The target is a LysR substrate binding domain-containing protein from Nocardia.

Target sequence: MTTATTPVPTHRPAVRRNPRAAHSAITRLRNTVCALPAPTLPHDTVRATTVDDLATVDIIDSHTLAVVARRDRHIRPIAALISQQFPELTVTVIHSAILVCTA

Starting nanobody (VHH), numbered sequentially along the chain: QVQLVESGGALVQPGGSLRLSCAASGRTSSILMVRWYRQAPGKEREWVAYIITVNDNTLYEDSVKGRFTISRDDARNTVYLQMNSLKPEDTAVYYCAALSIDYRRLYLYWGQGTQVTVSS

The two are predicted to dock like this:
């Protein structure tokens, strides 16, 4: 029997997962990642100042962000940028998503 | 496009063990991670553990570390939560949830839940 299916919008989680944690470390991380300078690519016609201009950054839980680039060519540059800025975080590219996990 | 069915919930004495299963069907290749949540009566639903499908990296909420183990059987599209050293405060409805992606949109699919009761 099919149970519940609830799509989560990319611009915010549909459920407030760990609201207290979202107002502390993971929220600060989300905001910091959104504000990172956009990676520069040769011949890129997209004008972007920050990562937020290129991707949606969602809080999944108190230890996980999901970063979904709007275009495939930005996935790996964004993942590399996050890995460089935060070497302690685990950054995993899977399909068009970048999972950013705190240890 | 993803369906989840939990099973394995039961009544158990303190110190006992249970293994919960979360069987996934549908577009299972689009699943990025599977998470377990629990909700005790009168409390908000809380995260318990997760596993990332591409590399099996796991994380646990502090109160269950060392007692609970999440694992995955890719061939069966099933994620397990092995619960050992159960305490009365582990009493809750346990839900699995799958974070999935389709055409750059994230979806969170939920099972219907399975009841775990730890009582003497």
């Amino acid at each position: 029997m099919t149970t519940a299916t609830t799509p989560v919008p990319t611009h915010r989680p549909a459920v407030r997962r760990n609201p207290r944690a979202a107002h502390s470390a993971i929220t600060r991380l989300r905001n910091t990642v959104c504000a990172l300078p956009a990676p520069t690519l040769p011949h890129d016609t997209v004008r972007a100042t920050t990562v937020d201009d290129l991707a949606t950054v969602d809080i999944i839980d108190s230890h996980t962000l999901a970063v979904v680039a709007r275009r495939d060519r930005h996935i790996r540059p964004i993942a590399a940028l996050i890995s460089q800025q935060f070497p302690e975080l685990t950054v995993t590219v899977i399909h068009s998503a970048i999972l950013v996990c705190t240890a | 496009q993803v369906q989840l069915v939990e099973s394995g919930g039961a009544l158990v004495q303190p110190g006992g063990s249970l293994r919960l299963s979360c069987a996934a069907s549908g577009r299972t290749s689009s699943i990025l991670m599977v998470r377990w949540y629990r909700q005790a009566p009168g409390k908000e639903r809380e995260w318990v553990a997760y596993i990332i499908t591409v590399n099996d990296n796991t994380l646990y909420e502090d109160s269950v570390k060392g007692r609970f183990t999440i694992s995955r059987d890719d061939a069966r599209n099933t994620v397990y939560l092995q619960m050992n050293s159960l305490k009365p405060e582990d009493t809750a409805v346990y839900y699995c949830a799958a974070l999935s992606i389709d055409y750059r949109r994230l979806y969170l699919y939920w099972g219907q839940g399975t009841q775990v009761t730890v009582s003497s």

All structures and binding effects here are computed predictions, not experimental measurements.

## Design 1: L32F and I52M

The binder's Leu32, in CDR1, rests against target Ile94 and His95, while its Ile52, in CDR2, meets target Leu99. The double mutant is predicted to bind far more weakly than the starting design. It has no reliable bound arrangement. These hydrophobic contacts may be sensitive to shape, but neither mutation can be blamed individually.

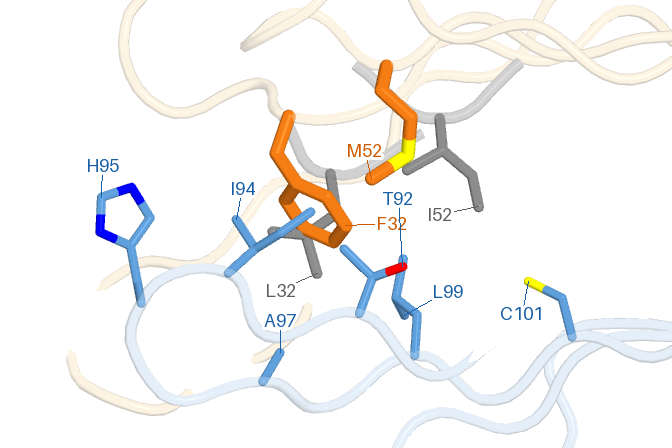
L32F and I52M, with old side chains in gray, new ones in orange, and target residues including Ile94, His95 and Leu99 in blue. Here and below, any dashes link polar atoms that lie close in one sampled model; the text counts only contacts that most of the models share.

## Design 2: I101T

Ile101 in CDR3 lies against target Val68, His95 and Ser96. Threonine underperforms badly in silico, leaving the binder's placement uncertain. A smaller, polar side chain probably cannot replace isoleucine's nonpolar contact with this patch.

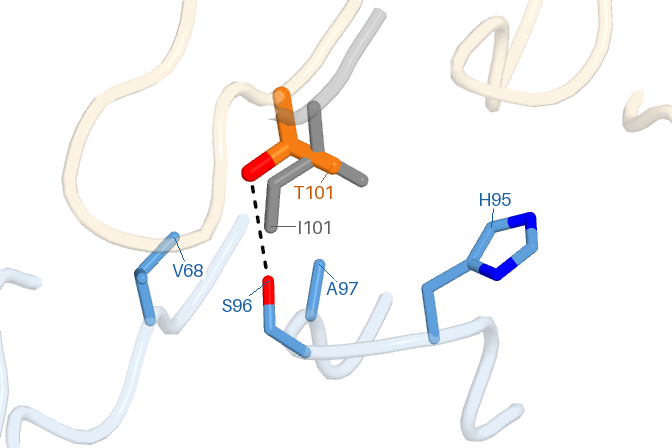
I101T beside target Val68, His95, Ser96 and Ala97.

## Design 3: T53I and Y107P

Thr53 in CDR2 grazes target Ile94, and Tyr107 in CDR3 brushes target Thr6, Pro7 and Val8. The pair comes out far behind in the prediction. No dependable complex emerges. Proline may distort the CDR3 backbone, although its effect cannot be separated from that of T53I.

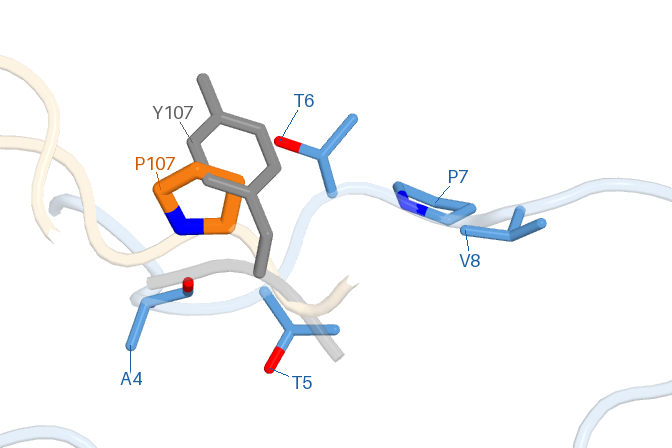
Y107P alongside target residues Ala4 through Val8.

## Design 4: R104D and L106F

In CDR3, Arg104 forms a salt bridge with target Asp72, hydrogen-bonds to the backbone of target Ala69, and touches target Val68, Arg70, Arg71 and Ser96. Binder Leu106 also meets Val68. Together the mutations are predicted to weaken binding greatly. The new contacts are unclear. Reversing the charge near Asp72 is a plausible cause, though the bulkier phenylalanine could contribute.

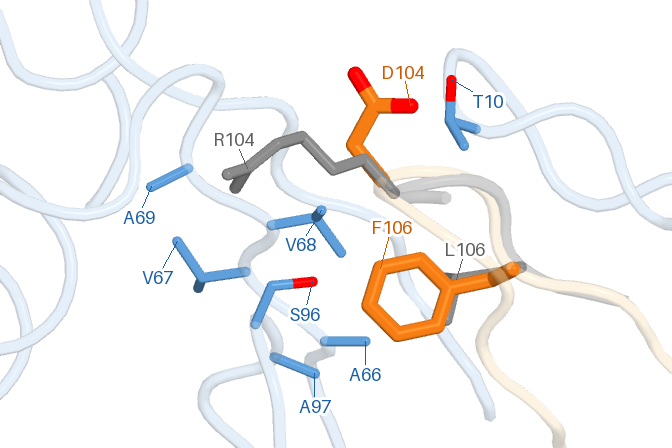
R104D and L106F laid onto the earlier design's pose, near target Val68, Ala69 and Ser96.

## Design 5: L108F

Leu108 in CDR3 has no consistent contact with the target. The mutation is predicted to be neutral and is not kept. Phe108 reaches target Ile60 as the binder shifts, so the rearrangement may offset the added contact.

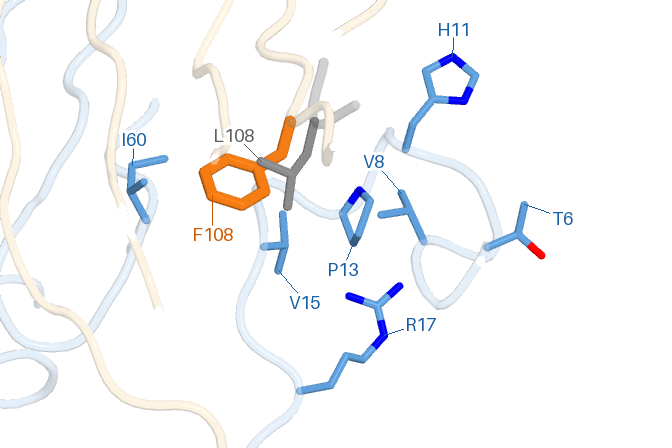
L108F with target residues including His11, Val15 and Ile60.

## Design 6: N57H

Asn57 in CDR2 only skims target Thr90. Predicted binding is about the same with histidine. The binder moves and His57 sits more fully against Thr90, apparently a contact of little value.

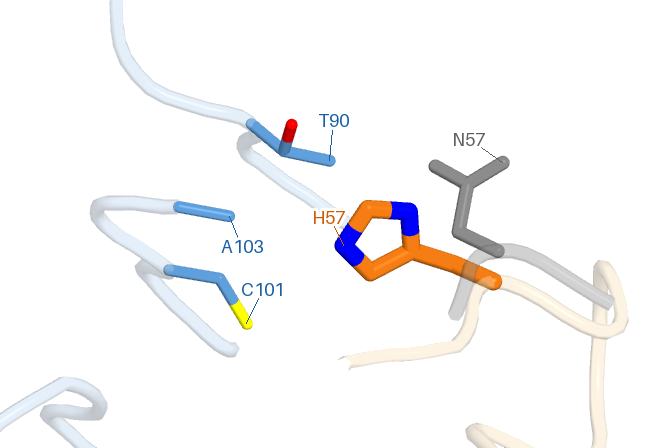
N57H near target Thr90, Cys101 and Ala103.

## Design 7: Y109Q

Tyr109 in CDR3 lacks a regular partner on the target. Glutamine comes out level in the prediction, so the starting design remains the current lead. Gln109 touches target Thr5, and binder Leu106 picks up target Val8. This N-terminal stretch of the target may be too flexible to reward such contacts.

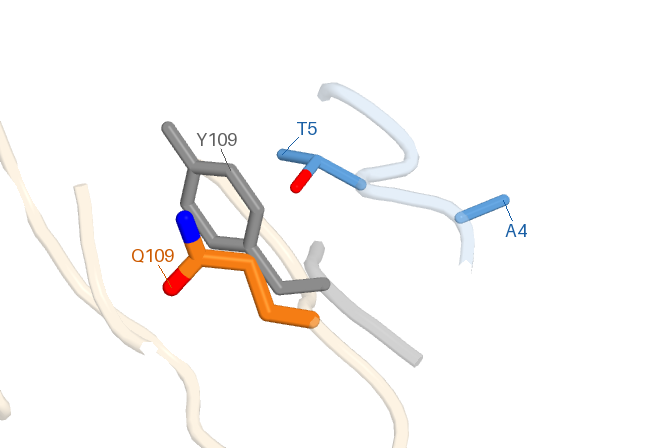
Y109Q next to target Ala4 and Thr5.

## Design 8: S29D and R35Y

In CDR1, Ser29 makes a backbone hydrogen bond to target His95, and Arg35 leans on target Ile60. This design is predicted to bind more tightly and becomes the current lead, carrying both mutations forward.

Asp29 keeps the backbone bond. Tyr35 lies against target Ile60 and Asp61 and hydrogen-bonds to the latter. The binder also repositions, and its Met33 gains contact with target Leu99. Tyrosine plausibly suits this mixed surface by offering a ring to the isoleucine and a hydroxyl to the aspartate, but S29D may share the credit.

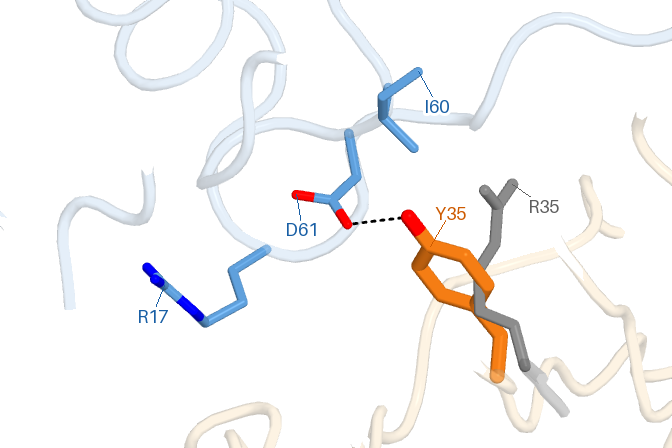
R35Y with target Arg17, Ile60 and Asp61.

## Design 9: L108D

In the current lead, Leu108 of CDR3 makes glancing contact with target Val8. Aspartate is predicted to be strongly deleterious. It forms a salt bridge with target Arg12, but the binder shifts: its Met33 leaves target Thr64, and its Tyr35 loses both the Ile60 contact and the hydrogen bond to Asp61. The new charge pair seems to come at the expense of more useful interactions.

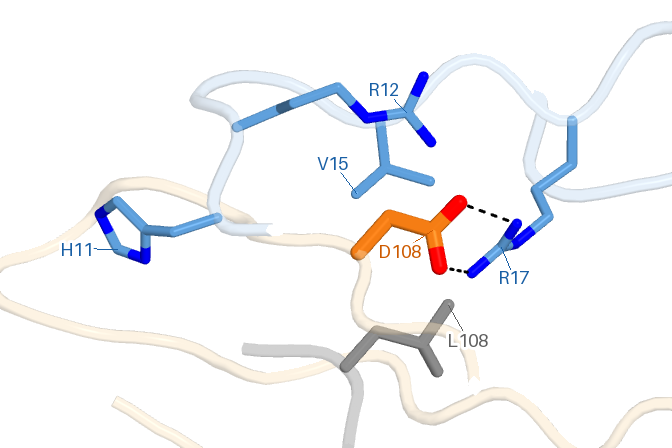
L108D among target His11, Arg12, Val15 and Arg17.

## Design 10: L32V and R104Q

Leu32 in CDR1 now contacts target Ile94, His95 and Leu99. Arg104 in CDR3 runs along target Val68 to Asp72, bonding to the Ala69 and Arg70 backbone and pairing with Asp72. The variant falls far behind the current lead in the prediction. It cannot be placed with confidence. Valine has less reach and glutamine has no charge, and either loss could matter.

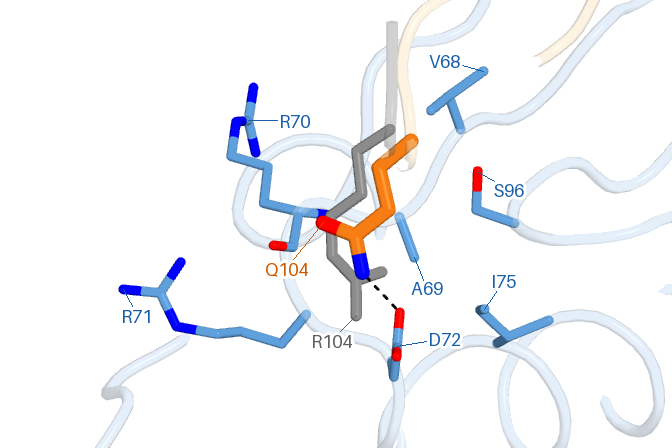
R104Q beside target residues including Ala69, Arg70 and Asp72.

## Design 11: V34F and Y35R

In CDR1, Val34 makes no lasting target contact, while Tyr35 engages target Ile60 and Asp61. The combination underperforms in silico. Phe34 finds no partner, and Arg35 forms a salt bridge with Asp61. In the shifted complex, binder Tyr50 gains target Cys101, but binder Met33 loses target Thor64 and Leu99. The salt bridge may be a poor trade for tyrosine's packing, though Phe34 could also disturb the nanobody's fold.

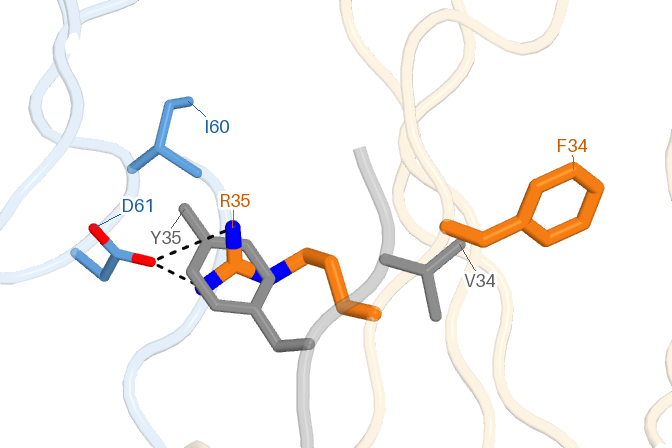
V34F and Y35R with target Ile60 and Asp61.

## Design 12: N55T

Asn55 in CDR2, hydrogen-bonded to target Thr92 at the start, only brushes it in the current lead. Threonine is predicted to weaken binding. Its contact with Thr92 is similarly faint, while binder Leu32 loses target His95. The local contacts do not explain the result, which may be indirect.

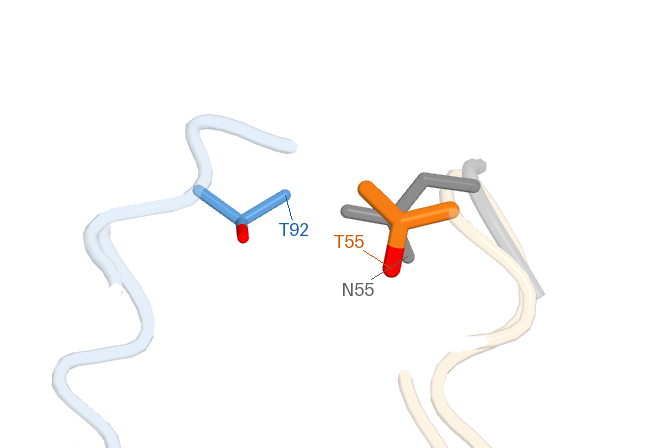
N55T next to target Thr92.

## Design 13: R104H

Arg104 in CDR3 supplies the salt bridge to target Asp72 and hydrogen bonds to the nearby target backbone. With histidine, the design is predicted to bind much more weakly. No trustworthy binding geometry results. This mutation isolates position 104 and suggests that arginine's length and positive charge matter, consistent with the designs containing aspartate or glutamine here.

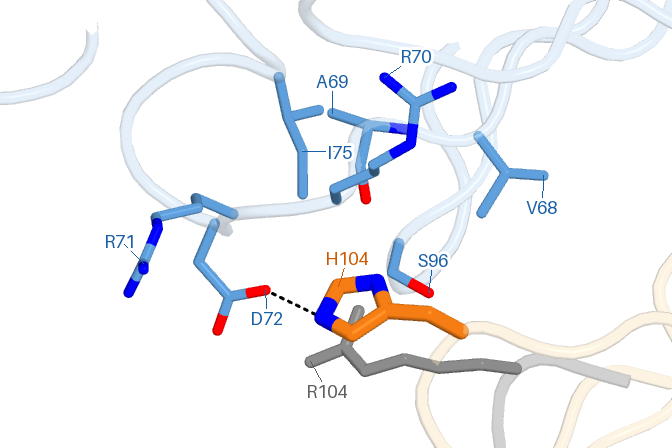
R104H near target residues including Val68, Ala69, Arg70 and Asp72.

## Design 14: Y35F

Tyr35 in CDR1 covers target Ile60 and hydrogen-bonds to target Asp61. Removing just its hydroxyl is predicted to be deleterious. Phe35 keeps Ile60 but loses Asp61, and the binder shifts, bringing its Tyr50 against target Cys101. The hydroxyl therefore appears to add something the ring alone cannot.

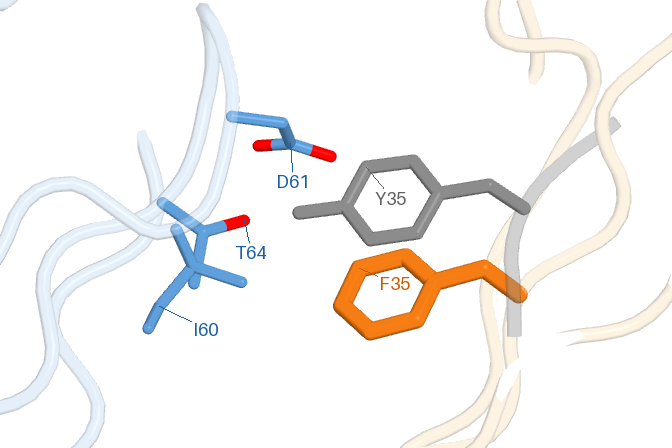
Y35F with target Ile60, Asp61 and Thr64.

## Design 15: Y35R and N57G

Tyr35 in CDR1 spans target Ile60 and Asp61, and Asn57 in CDR2 lightly touches target Thr90. The prediction puts this pair behind the current lead. Arg35 forms a salt bridge with Asp61, while Gly57 has no stable contact. As the binder moves, its Tyr50 gains target Cys101, but its Met33 and Leu59 lose target Thr64 and His63, respectively. Arginine again seems less suitable than tyrosine, although glycine may also loosen CDR2.

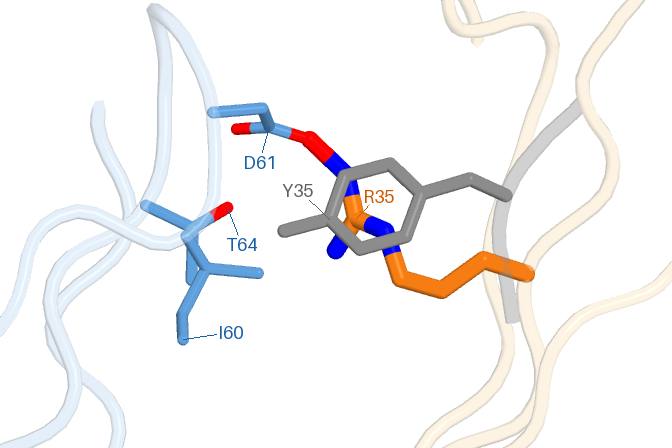
Y35R beside target Ile60, Asp61 and Thr64.

## Design 16: Y103R

Tyr103 in CDR3 has no persistent contact with the target. Arginine outperforms it in silico, and this design becomes the current lead. Arg103 has no persistent contact either, so direct interactions do not explain the gain. An effect on loop conformation or longer-range electrostatics is possible.

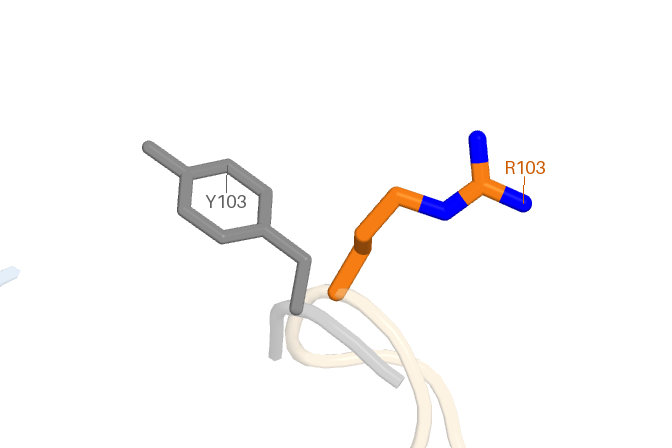
Y103R, with no target residue close enough to be drawn.

## Design 17: L108D

With Arg103 in place, Leu108 of CDR3 rests on target His11 and Arg12. The mutation is predicted to weaken binding sharply and is discarded. Asp108 pairs with target Arg17 as the binder shifts. Binder Tyr50 gains a hydrogen bond to target Thr64, and binder Leu106 meets target Asp58. However, binder Leu32 loses target His95, and binder Tyr35 separates from target Asp61. As in design 9, attraction to a target arginine may draw the binder away from better contacts.

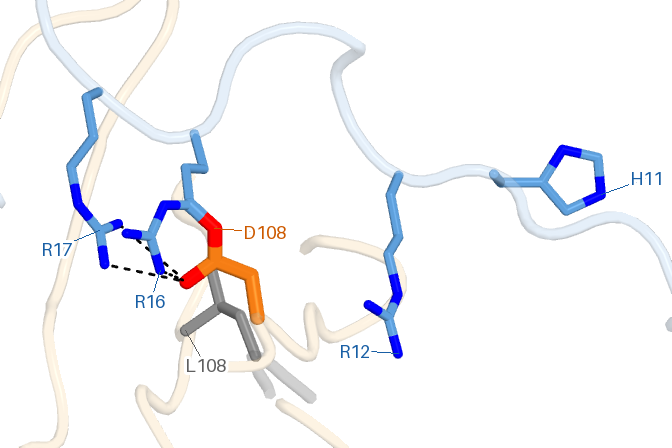
L108D among target His11, Arg12, Arg16 and Arg17.

## The resulting binder

Design 16 is the best overall, carrying S29D, R35Y and Y103R. It is predicted to bind far more tightly than the starting design, with moderate confidence in the modelled interface.

Final sequence: QVQLVESGGALVQPGGSLRLSCAASGRTDSILMVYWYRQAPGKEREWVAYIITVNDNTLYEDSVKGRFTISRDDARNTVYLQMNSLKPEDTAVYYCAALSIDRRRLYLYWGQGTQVTVSS

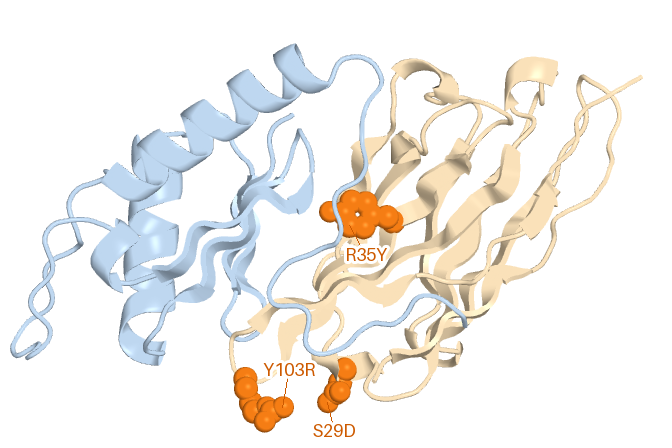
The whole final complex, with the target in pale blue, the binder in pale orange, and the side chains changed by S29D, R35Y and Y103R as orange spheres.

## What this target wants

The predictions favor a long, positively charged arginine at binder position 104, reaching target Asp72 and the backbone around Ala69. Nearby, they favor hydrophobic isoleucine over threonine at binder position 101, against target Val68, His95 and Ser96. At binder position 35 they favor tyrosine, which combines packing against target Ile60 with a hydrogen bond to Asp61.

The binder's nonpolar Leu32, Met33, Ile52 and Val54 cover the target surface around Ile94 and Leu99, although none is mutated alone. Asparagine is preferred to threonine at binder position 55, and arginine to tyrosine at 103, without a clear explanation from their own contacts. Binder Asp29 bonds through the backbone, and the value of its side chain is unresolved.

The predictions argue against replacing binder Arg104, making position 101 smaller and polar, removing the Tyr35 hydroxyl, or placing aspartate at 108, where leucine and phenylalanine fare similarly. Proline at binder position 107 is also suspect. Extra contacts at positions 57 and 109 bring no computed benefit, and the designs that gain a salt bridge while losing established contacts are predicted to bind more weakly.